# Mutations in a minibinder against an FAD-binding PCMH-type domain-containing protein

The target was an FAD-binding PCMH-type domain-containing protein from unclassified Acidobacteriota.

Target sequence: MPAIQNPKSVPDLIKLIARHGKKLLLVSGVDPSGDRMPVGKIIIDVTGVLLLNEIDVKKDRITIGTGINLGRLAREAAGENGLLQQAASIIANPLVRNRITFVEALNPDSPYFDITTPLVLLDAKVRLQSTSGKRTLSIRDFLEAVTKGLKKGELPIAVEFSRLPSDARVGFFRVARMGGKGTVSAAARMKLVRTVCVNPEIVVSSLTLVPLRVKGAEKEIAGKPANEFSIKRAGEIAAEEILQLAETDNAYERTLIEITVARTLRSIMEGSIPM

Starting binder sequence: MEGLTDEQAYLILYKEVTESVKAMGVDKSSPQEEKEAKVYAATSQVFAKFGLDLSKGNISDEHIVIYDKVMSDLQ

Modelled complex:
Amino acid sequence: MPAIQNPKSVPDLIKLIARHGKKLLLVSGVDPSGDRMPVGKIIIDVTGVLLLNEIDVKKDRITIGTGINLGRLAREAAGENGLLQQAASIIANPLVRNRITFVEALNPDSPYFDITTPLVLLDAKVRLQSTSGKRTLSIRDFLEAVTKGLKKGELPIAVEFSRLPSDARVGFFRVARMGGKGTVSAAARMKLVRTVCVNPEIVVSSLTLVPLRVKGAEKEIAGKPANEFSIKRAGEIAAEEILQLAETDNAYERTLIEITVARTLRSIMEGSIPM
Amino acid sequence: MEGLTDEQAYLILYKEVTESVKAMGVDKSSPQEEKEAKVYAATSQVFAKFGLDLSKGNISDEHIVIYDKVMSDLQ
């Protein structure tokens, strides 16, 4: 018989997290008609915590409450030219998307953790709250902290980032490894000026703890025509950069990175002007 | 792919699809539409040969890796 909790404030939620620890699952609403409750979990429905359920769009900055679900992210994210919309749509199928909170996706054990790849591209910051107060971490520092363990009762409550220029093109792609052994994902942005790549930024999540800017690949494609040759070269260099850091020469991992980067960049080049 | 590392399984699948595509007479000079159709068919046939269940779509991500790699070789 699962216990379902419906906190109405961030302080009340923090108390539950501090009390129950890893036994909690934070969800966006409960569907009584068909959901099977995870064994041994206390379900916390965060839809009543208003501060967690806001998307605040300002001229230069976007703030997203972590209680929103991936379905809302896929429909309503703004200021990032569709990047988080693409990512949320790819990482979670429509049947479950509306139930998975952004905060659960930020858990390293989540199958939706690839949402962090575009957050690194956005140079996002994470606001956290615990029983001992509040802090703000860069997305990279957050990723290190969450893998080492957050403070008692601590959770991310909001993610914030600067708006992208309206003419920046974005892309995201993800590939599952064989045998259910995780994923490789990439997020990228650039401008296209008369079919030339301008200011490319490419982030890859694969063999390293924190998703990485692949600066060699960025340099290779900058100023080059947006075509299949440039895409292939960028993928090859990105794979080499990451394999060197991971100290491996695994052919499968190399191809995973190559094709993930290539598909990400191709989606940018085949997409329409940001709508 | 019983008893193989992921790299070993990948290399076998990649080799098998490459050889199948070559046997179909597809090379870099082939029309793009022919490359796409035959590489897809070869990839599907090879995955089925090794007992990978494509009927559920669960193998599509693995299929994409081999498909894309072979298509890249044909550019």
């Amino acid at each position: 018989m699962p216990a379902i909790q419906n906190p109405k404030s961030v302080p009340d939620l923090i108390k539950l997290i501090a009390r129950h620890g890893k036994k909690l699952l934070l969800v966006s609403g409960v569907d009584p008609s068909g959901d099977r409750m995870p064994v041994g979990k206390i379900i916390i429905d965060v839809t009543g915590v208003l501060l967690l359920n806001e998307i605040d769009v300002k001229k230069d900055r976007i703030t997203i409450g972590t209680g929103i679900n991936l379905g809302r992210l896929a429909r309503e994210a703004a200021g990032e030219n569709g990047l988080l919309q693409q990512a949320a749509s790819i990482i979670a199928n429509p049947l479950v998307r509306n139930r998975i909170t952004f905060v659960e996706a930020l858990n390293p054990d989540s199958p939706y953790f690839d949402i962090t790849t575009p957050l690194v591209l956005l140079d996002a910051k994470v606001r956290l709250q615990s029983t001992s107060g509040k802090r703000t971490l860069s997305i990279r520092d957050f990723l290190e902290a969450v893998t080492k363990g957050l403070k008692k009762g601590e959770l991310p409550i909001a993610v914030e980032f600067s708006r992208l220029p309206s003419d920046a093109r974005v892309g995201f792609f993800r590939v599952a490894r064989m045998g259910g052994k995780g994923t490789v994902s990439a997020a990228a942005r650039m401008k296209l000026v008369r079919t030339v790549c301008v200011n490319p930024e490419i982030v890859v999540s694969s063999l390293t703890l924190v998703p990485l800017r692949v600066k060699g690949a960025e340099k290779e494609i900058a100023g080059k025509p947006a075509n299949e040759f440039s895409i292939k070269r960028a993928g090859e260099i990105a794979a080499e950069e990451i394999l060197q850091l991971a100290e491996t020469d695994n052919a499968y991992e190399r191809t995973l990175i190559e094709i993930t980067v290539a598909r990400t960049l191709r989606s940018i080049m085949e997409g329409s002007i940001p709508m | 792919m019983e008893g193989l590392t992921d790299e070993q399984a990948y290399l076998i699948l990649y080799k098998e699809v490459t050889e199948s595509v070559k046997a179909m007479g597809v090379d870099k000079s082939s029309p793009q539409e022919e490359k796409e159709a035959k590489v897809y068919a070869a990839t599907s046939q090879v995955f089925a040969k090794f007992g990978l269940d494509l009927s559920k779509g669960n193998i599509s991500d693995e299929h994409i890796v081999i498909y894309d790699k072979v298509m890249s070789d044909l550019q």

All structures and outcomes described here were predicted by computation, and none was measured.

## The scaffold behind the interface

Under the first mutation, Phe50 to Tyr in binder helix 2, predicted affinity rose above that of the starting design. Neither ring made a stable contact with the target, although binder Val65 gained packing against target Leu256. The added hydroxyl may have acted indirectly, through the way the helices sat together. The Tyr50 variant became the current lead.

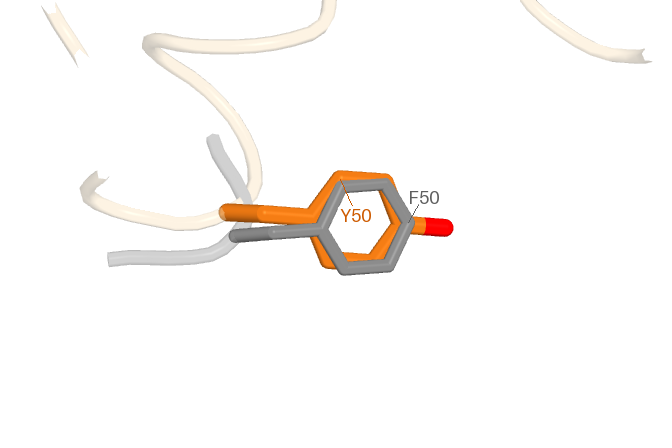
Phe50 to Tyr, with the old side chain in gray and the new one in orange; target residues, blue in these close-ups, are here too distant to be drawn. Throughout, dashed lines are the polar contacts of just the one model drawn; the description keeps to bonds found in a majority of the models.

The binder with Ala41 to Glu, also in helix 2, was a predicted hit comparable to the current lead. Neither the small methyl group nor the longer, charged side chain engaged the target, which fitted the unchanged result. Ala41 was kept.

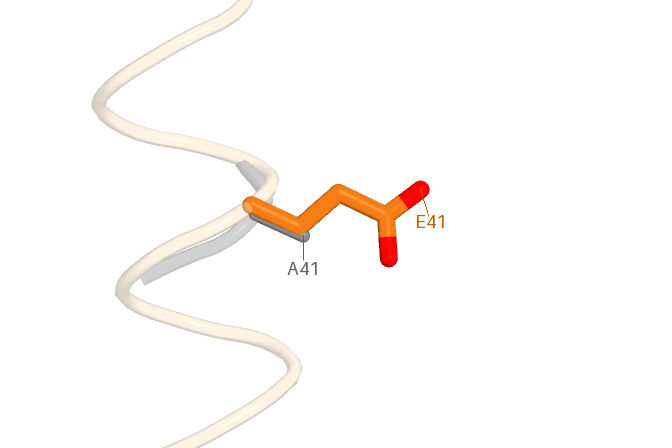
Ala41 to Glu, with no target residue near enough to be shown.

The Ile12 to Leu variant was modelled as probably binding about as strongly as the current lead. This helix 1 position had no lasting contact with the target in either form, and the exchange preserved both size and hydrophobicity. Ile12 stayed.

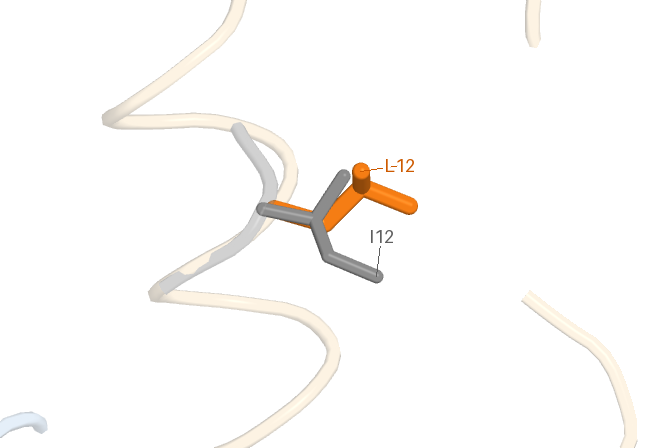
Ile12 to Leu, with no target residue within drawing range.

His63 to Phe in binder helix 3 produced tighter predicted binding than the current lead. Neither residue touched the target consistently, so the contacts did not explain the gain. Replacing a polar imidazole with a hydrophobic ring may have improved packing within the binder and supported the neighboring interface residues. Phe63 was carried forward with Tyr50.

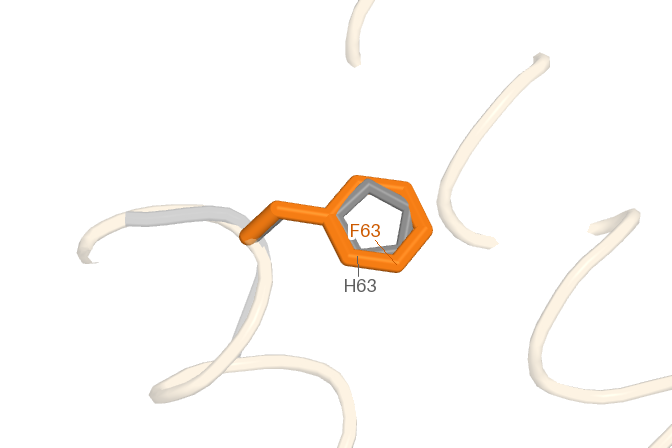
His63 to Phe, with no target residue close enough to appear.

## Helix 1 near target Ala251

With Leu11 to Glu, the variant's computed affinity appeared lower than that of the current lead. Both leucine and glutamate only grazed target Ala251, but binder Glu7 lost its packing on that alanine. A new carboxylate one helical turn from Glu7 may have repelled it and disturbed this edge of the interface. Leu11 was retained.

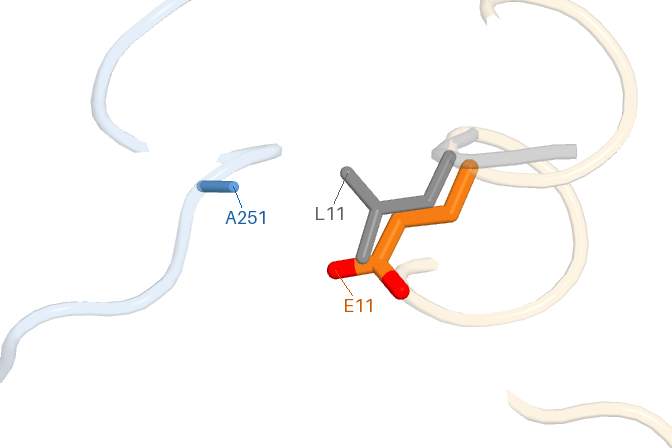
Leu11 to Glu, beside target Ala251.

Given Tyr10 to Gln, the variant was expected to fall far short of the current lead in binding the target. The tyrosine had rested against target Ala251, Tyr252 and Thr255 and formed a hydrogen bond with Thr255. The glutamine variant could not be placed reliably on the target, so its contacts were unknown. Glutamine can form hydrogen bonds but lacks a broad aromatic face, suggesting that the ring helped to anchor helix 1. Tyr10 was kept.

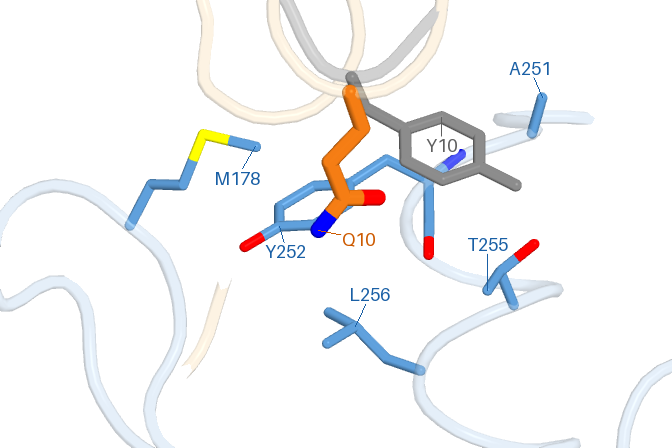
Tyr10 to Gln, overlaid on the earlier design's pose, with target Met178, Ala251, Tyr252, Thr255 and Leu256.

## Helix 3 and the C-terminus along the target's helical face

Under Glu62 to Arg together with Asp68 to Glu, the binder's predicted affinity dropped sharply. Arg62 lay against target Met178, as the glutamate had. Glu68 preserved the aspartate's packing on target Ile259 and its salt bridge to Arg263, while adding packing on Arg263 and a salt bridge to target Arg266. Elsewhere, packing was lost between binder Asp6 and target Lys181, and between binder Val65 and target Ile259. Extra charge pairing was therefore no guarantee of a better interface. Neither mutation was tested alone, so the loss could not be assigned to one of them, and both were discarded.

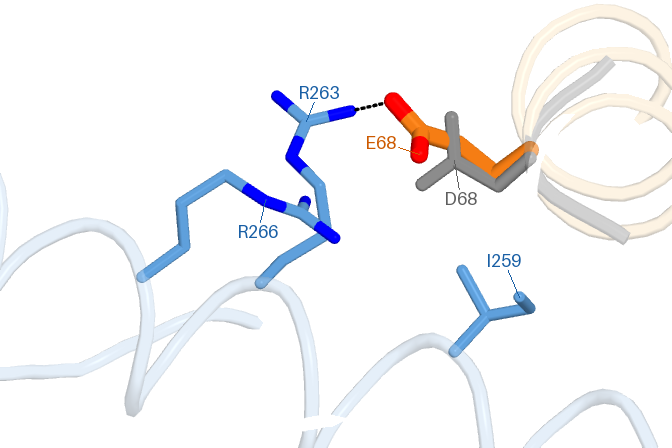
Asp68 to Glu, with target Ile259, Arg263 and Arg266.

The binder with Asp61 to Val and Asp68 to Trp was a weaker predicted hit than the current lead. Asp61 had contacted target Val175 and Ala176 and hydrogen-bonded to the Ala176 backbone, whereas valine, which has no polar side-chain atoms, kept only the packing on Ala176. Trp68 spread over target Phe173, Ile259 and Arg263 but could not form the salt bridge. Binder Leu11 gained contact with target Ala251, and binder Lys28 came near the like-charged target Lys232. Binder Asp6 and Val65 again lost their packing on target Lys181 and Ile259, respectively. Neither mutation was adopted.

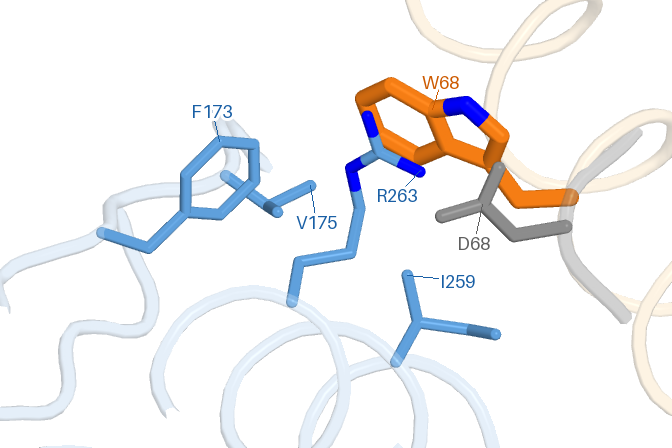
Asp68 to Trp in the double mutant, with target Phe173, Val175, Ile259 and Arg263.

The variant with Asp68 to Trp alone, as modelled, probably bound less strongly than the current lead. The indole lay against target Ile259 and Arg263, but the salt bridge to Arg263 disappeared and binder Val65 no longer packed against Ile259. Tryptophan was thus unfavorable even with Asp61 intact, and its larger surface apparently did not make up for the lost interactions. Asp68 remained in place.

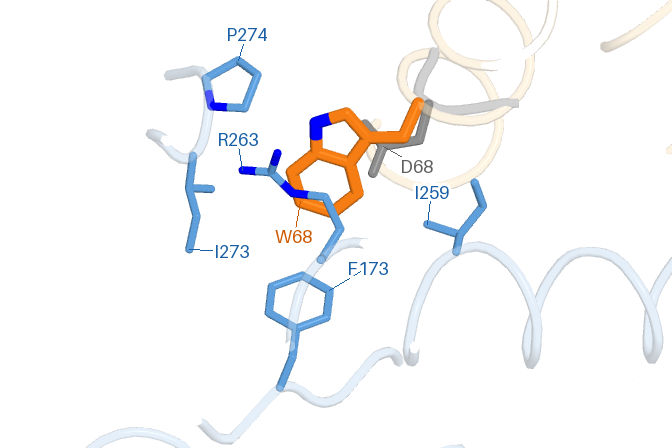
Asp68 to Trp alone, with target Phe173, Ile259, Arg263, Ile273 and Pro274.

Val65 to Ser, when compared with the current lead, produced much looser predicted binding. The valine had sat against target Leu256 and Ile259, a hydrophobic patch on the target helix. No dependable bound arrangement emerged for the serine variant. A smaller, polar side chain would presumably cover this patch poorly and be costly to bury. Val65 was kept.

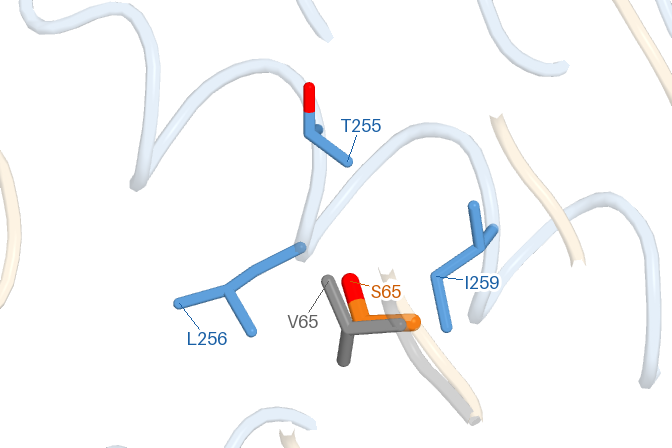
Val65 to Ser, superimposed on the earlier design's pose, with target Thr255, Leu256 and Ile259.

The computed affinity of the Val65 to Leu variant appeared far lower than that of the current lead. Leucine maintained contact with target Leu256 and Ile259 and also reached Tyr252 and Thr255, while binder Leu11 gained packing on target Ala251. However, binder Asp61 lost both its contact with target Val175 and its hydrogen bond to the Ala176 backbone, and binder Asp6 stopped packing against target Lys181. The longer side chain may have wedged the binder away from the target strand. Together with the serine result, this suggested a need for both hydrophobicity and compact size, and valine again stayed.

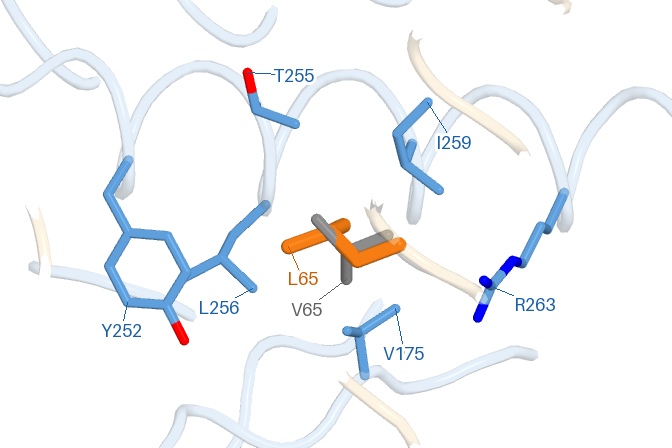
Val65 to Leu, with target Val175, Tyr252, Thr255, Leu256, Ile259 and Arg263.

Given Ile64 to Val and Gln75 to Arg, the variant was expected to trail the current lead in binding. Position 64 in helix 3 made only glancing contact with target Arg263 in either form. In the binder's C-terminal loop, Gln75 had just brushed target Glu228, whereas arginine packed against it and formed a salt bridge, but also approached the positive charge of target Arg266. That repulsion may have offset the new pairing, although the effect of shortening residue 64 could not be separated out. The current lead was unchanged.

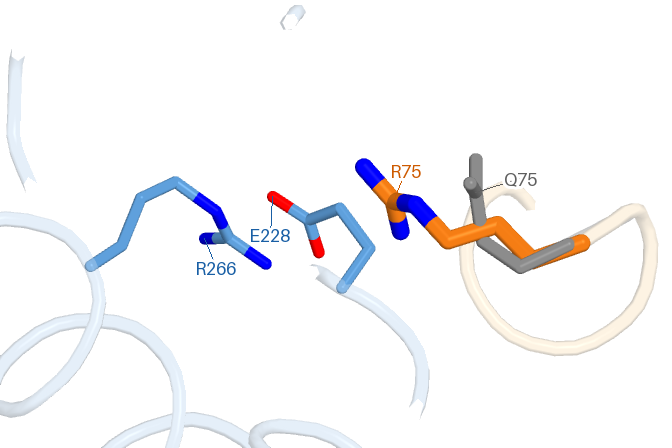
Gln75 to Arg, with target Glu228 and Arg266.

Under Asp68 to Pro, predicted affinity moved steeply downward. Proline still touched target Ile259 but offered no charge to Arg263. Binder Val65 exchanged its contact with target Ile259 for one with Tyr252, and binder Asp61 lost its packing on target Val175 and its hydrogen bond to Ala176. Proline lacks the amide hydrogen that sustains a helix, so distortion of helix 3 probably compounded the missing salt bridge. Asp68 was retained.

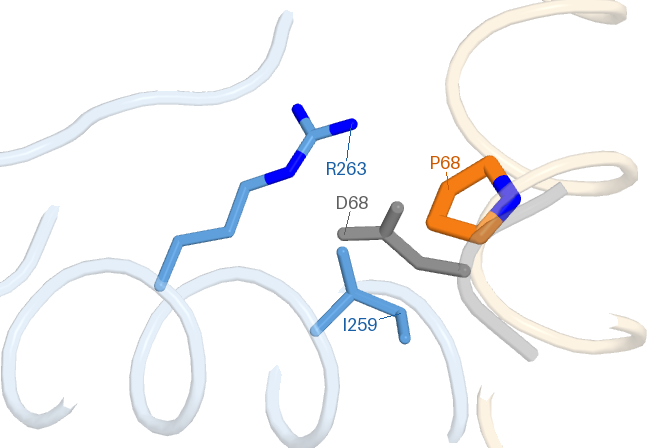
Asp68 to Pro, with target Ile259 and Arg263.

## The target loops around Met178 and Asn250

The binder with Tyr40 to Arg and Glu62 to Asn was a stronger predicted hit than the current lead. Position 40 in helix 2 had no persistent target contact before or after. Glu62 had simply packed against target Met178, and asparagine kept that contact while adding hydrogen bonds to the target's Ala176 backbone and to Tyr252. Unlike a carboxylate, an amide can donate as well as accept hydrogen bonds, which may have suited this site.

The surrounding contacts also shifted. Binder Asp6 and Asn58 gained hydrogen bonds to the backbones of target Gly179 and Met178, respectively, and binder Leu13 settled against Met178. In exchange, Asp6 gave up its packing and salt bridge with target Lys181, and binder Glu7 its packing on target Ala251. The contacts pointed toward Asn62, but no variant isolated it, so the gain belonged to the pair. Both mutations entered the current lead.

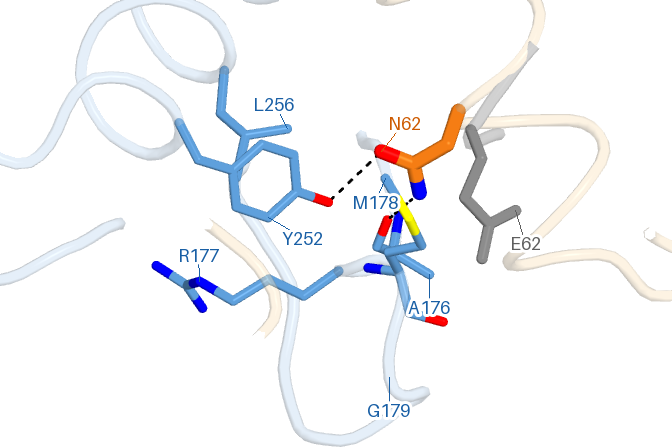
Glu62 to Asn, with target Ala176, Arg177, Met178, Gly179, Tyr252 and Leu256.

The Glu7 to Arg variant was predicted to bind about as strongly as the current lead. Both side chains reached from helix 1 to lie against target Asn250 and Tyr252, although only glutamate hydrogen-bonded to the backbone of target Ala251. Neither that bond nor the sign of the charge seemed decisive. Glu7 was kept.

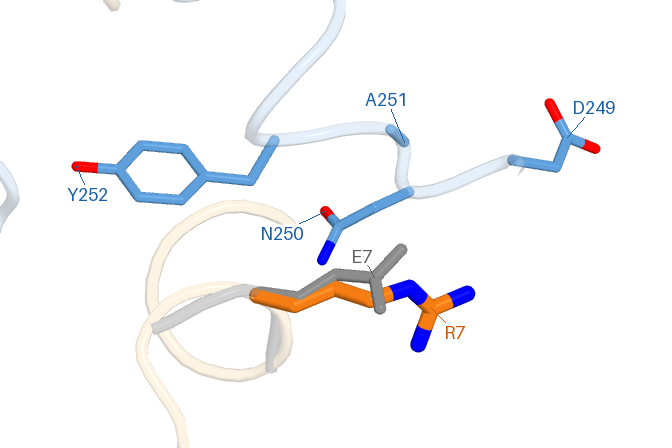
Glu7 to Arg, with target Asp249, Asn250, Ala251 and Tyr252.

Glu7 to Lys combined with Asn62 to Gln produced modelled binding roughly equivalent to that of the current lead. Like arginine, Lys7 preserved packing on target Asn250 and Tyr252 without the hydrogen bond to Ala251. Gln62 reproduced the asparagine's hydrogen bonds to target Ala176 and Tyr252 and its contact with Met178, which binder Ala9 now also touched. Either amide appeared able to serve here, though the two mutations could have had offsetting effects. Neither was carried forward.

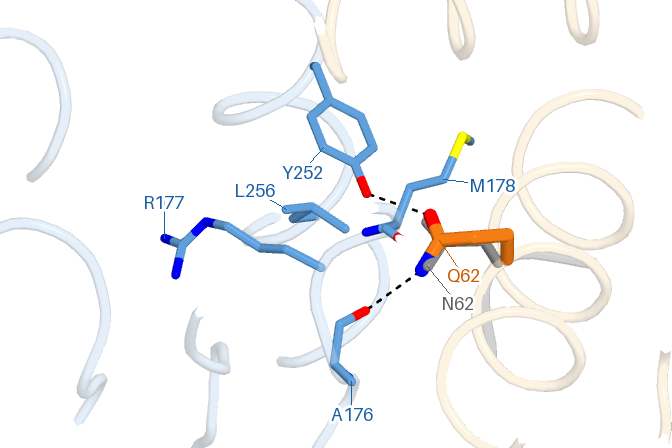
Asn62 to Gln, with target Ala176, Arg177, Met178, Tyr252 and Leu256.

## The interface as a whole

The best design overall combined Tyr40 to Arg, Phe50 to Tyr, Glu62 to Asn and His63 to Phe. Its predicted binding was far better than that of the starting design, and its interface was modelled with confidence.

Final binder sequence: MEGLTDEQAYLILYKEVTESVKAMGVDKSSPQEEKEAKVRAATSQVFAKYGLDLSKGNISDNFIVIYDKVMSDLQ

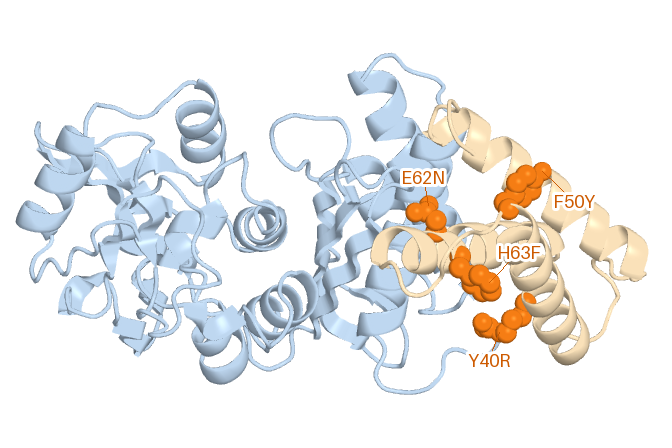
The final complex, with the target in pale blue, the binder in pale orange and the side chains that differ from the start as orange spheres.

Against the target's helical face, the predictions favored an aromatic tyrosine at binder position 10, a compact hydrophobic valine at 65 and an aspartate at 68 paired with target Arg263. Binder Lys69 added a salt bridge to target Glu258, and binder Ser72 hydrogen-bonded to target Lys232, but neither was varied. Along the target's Val175 to Gly180 segment, the favored designs bonded to the backbone through binder Asp6, Asn58, Asp61 and a neutral amide at 62, with Leu13 covering target Met178. Binder position 7 tolerated long side chains of either charge. Away from the contact surface, the predictions preferred Tyr50 and Phe63, while Arg40 was introduced only together with Asn62.

The predictions argued against removing the ring at position 10, placing an acid at 11, making residue 65 polar or larger, and replacing Asp68 with tryptophan or proline. Added packing or a new salt bridge was not enough in itself, particularly where neighboring contacts were displaced or like charges were brought together.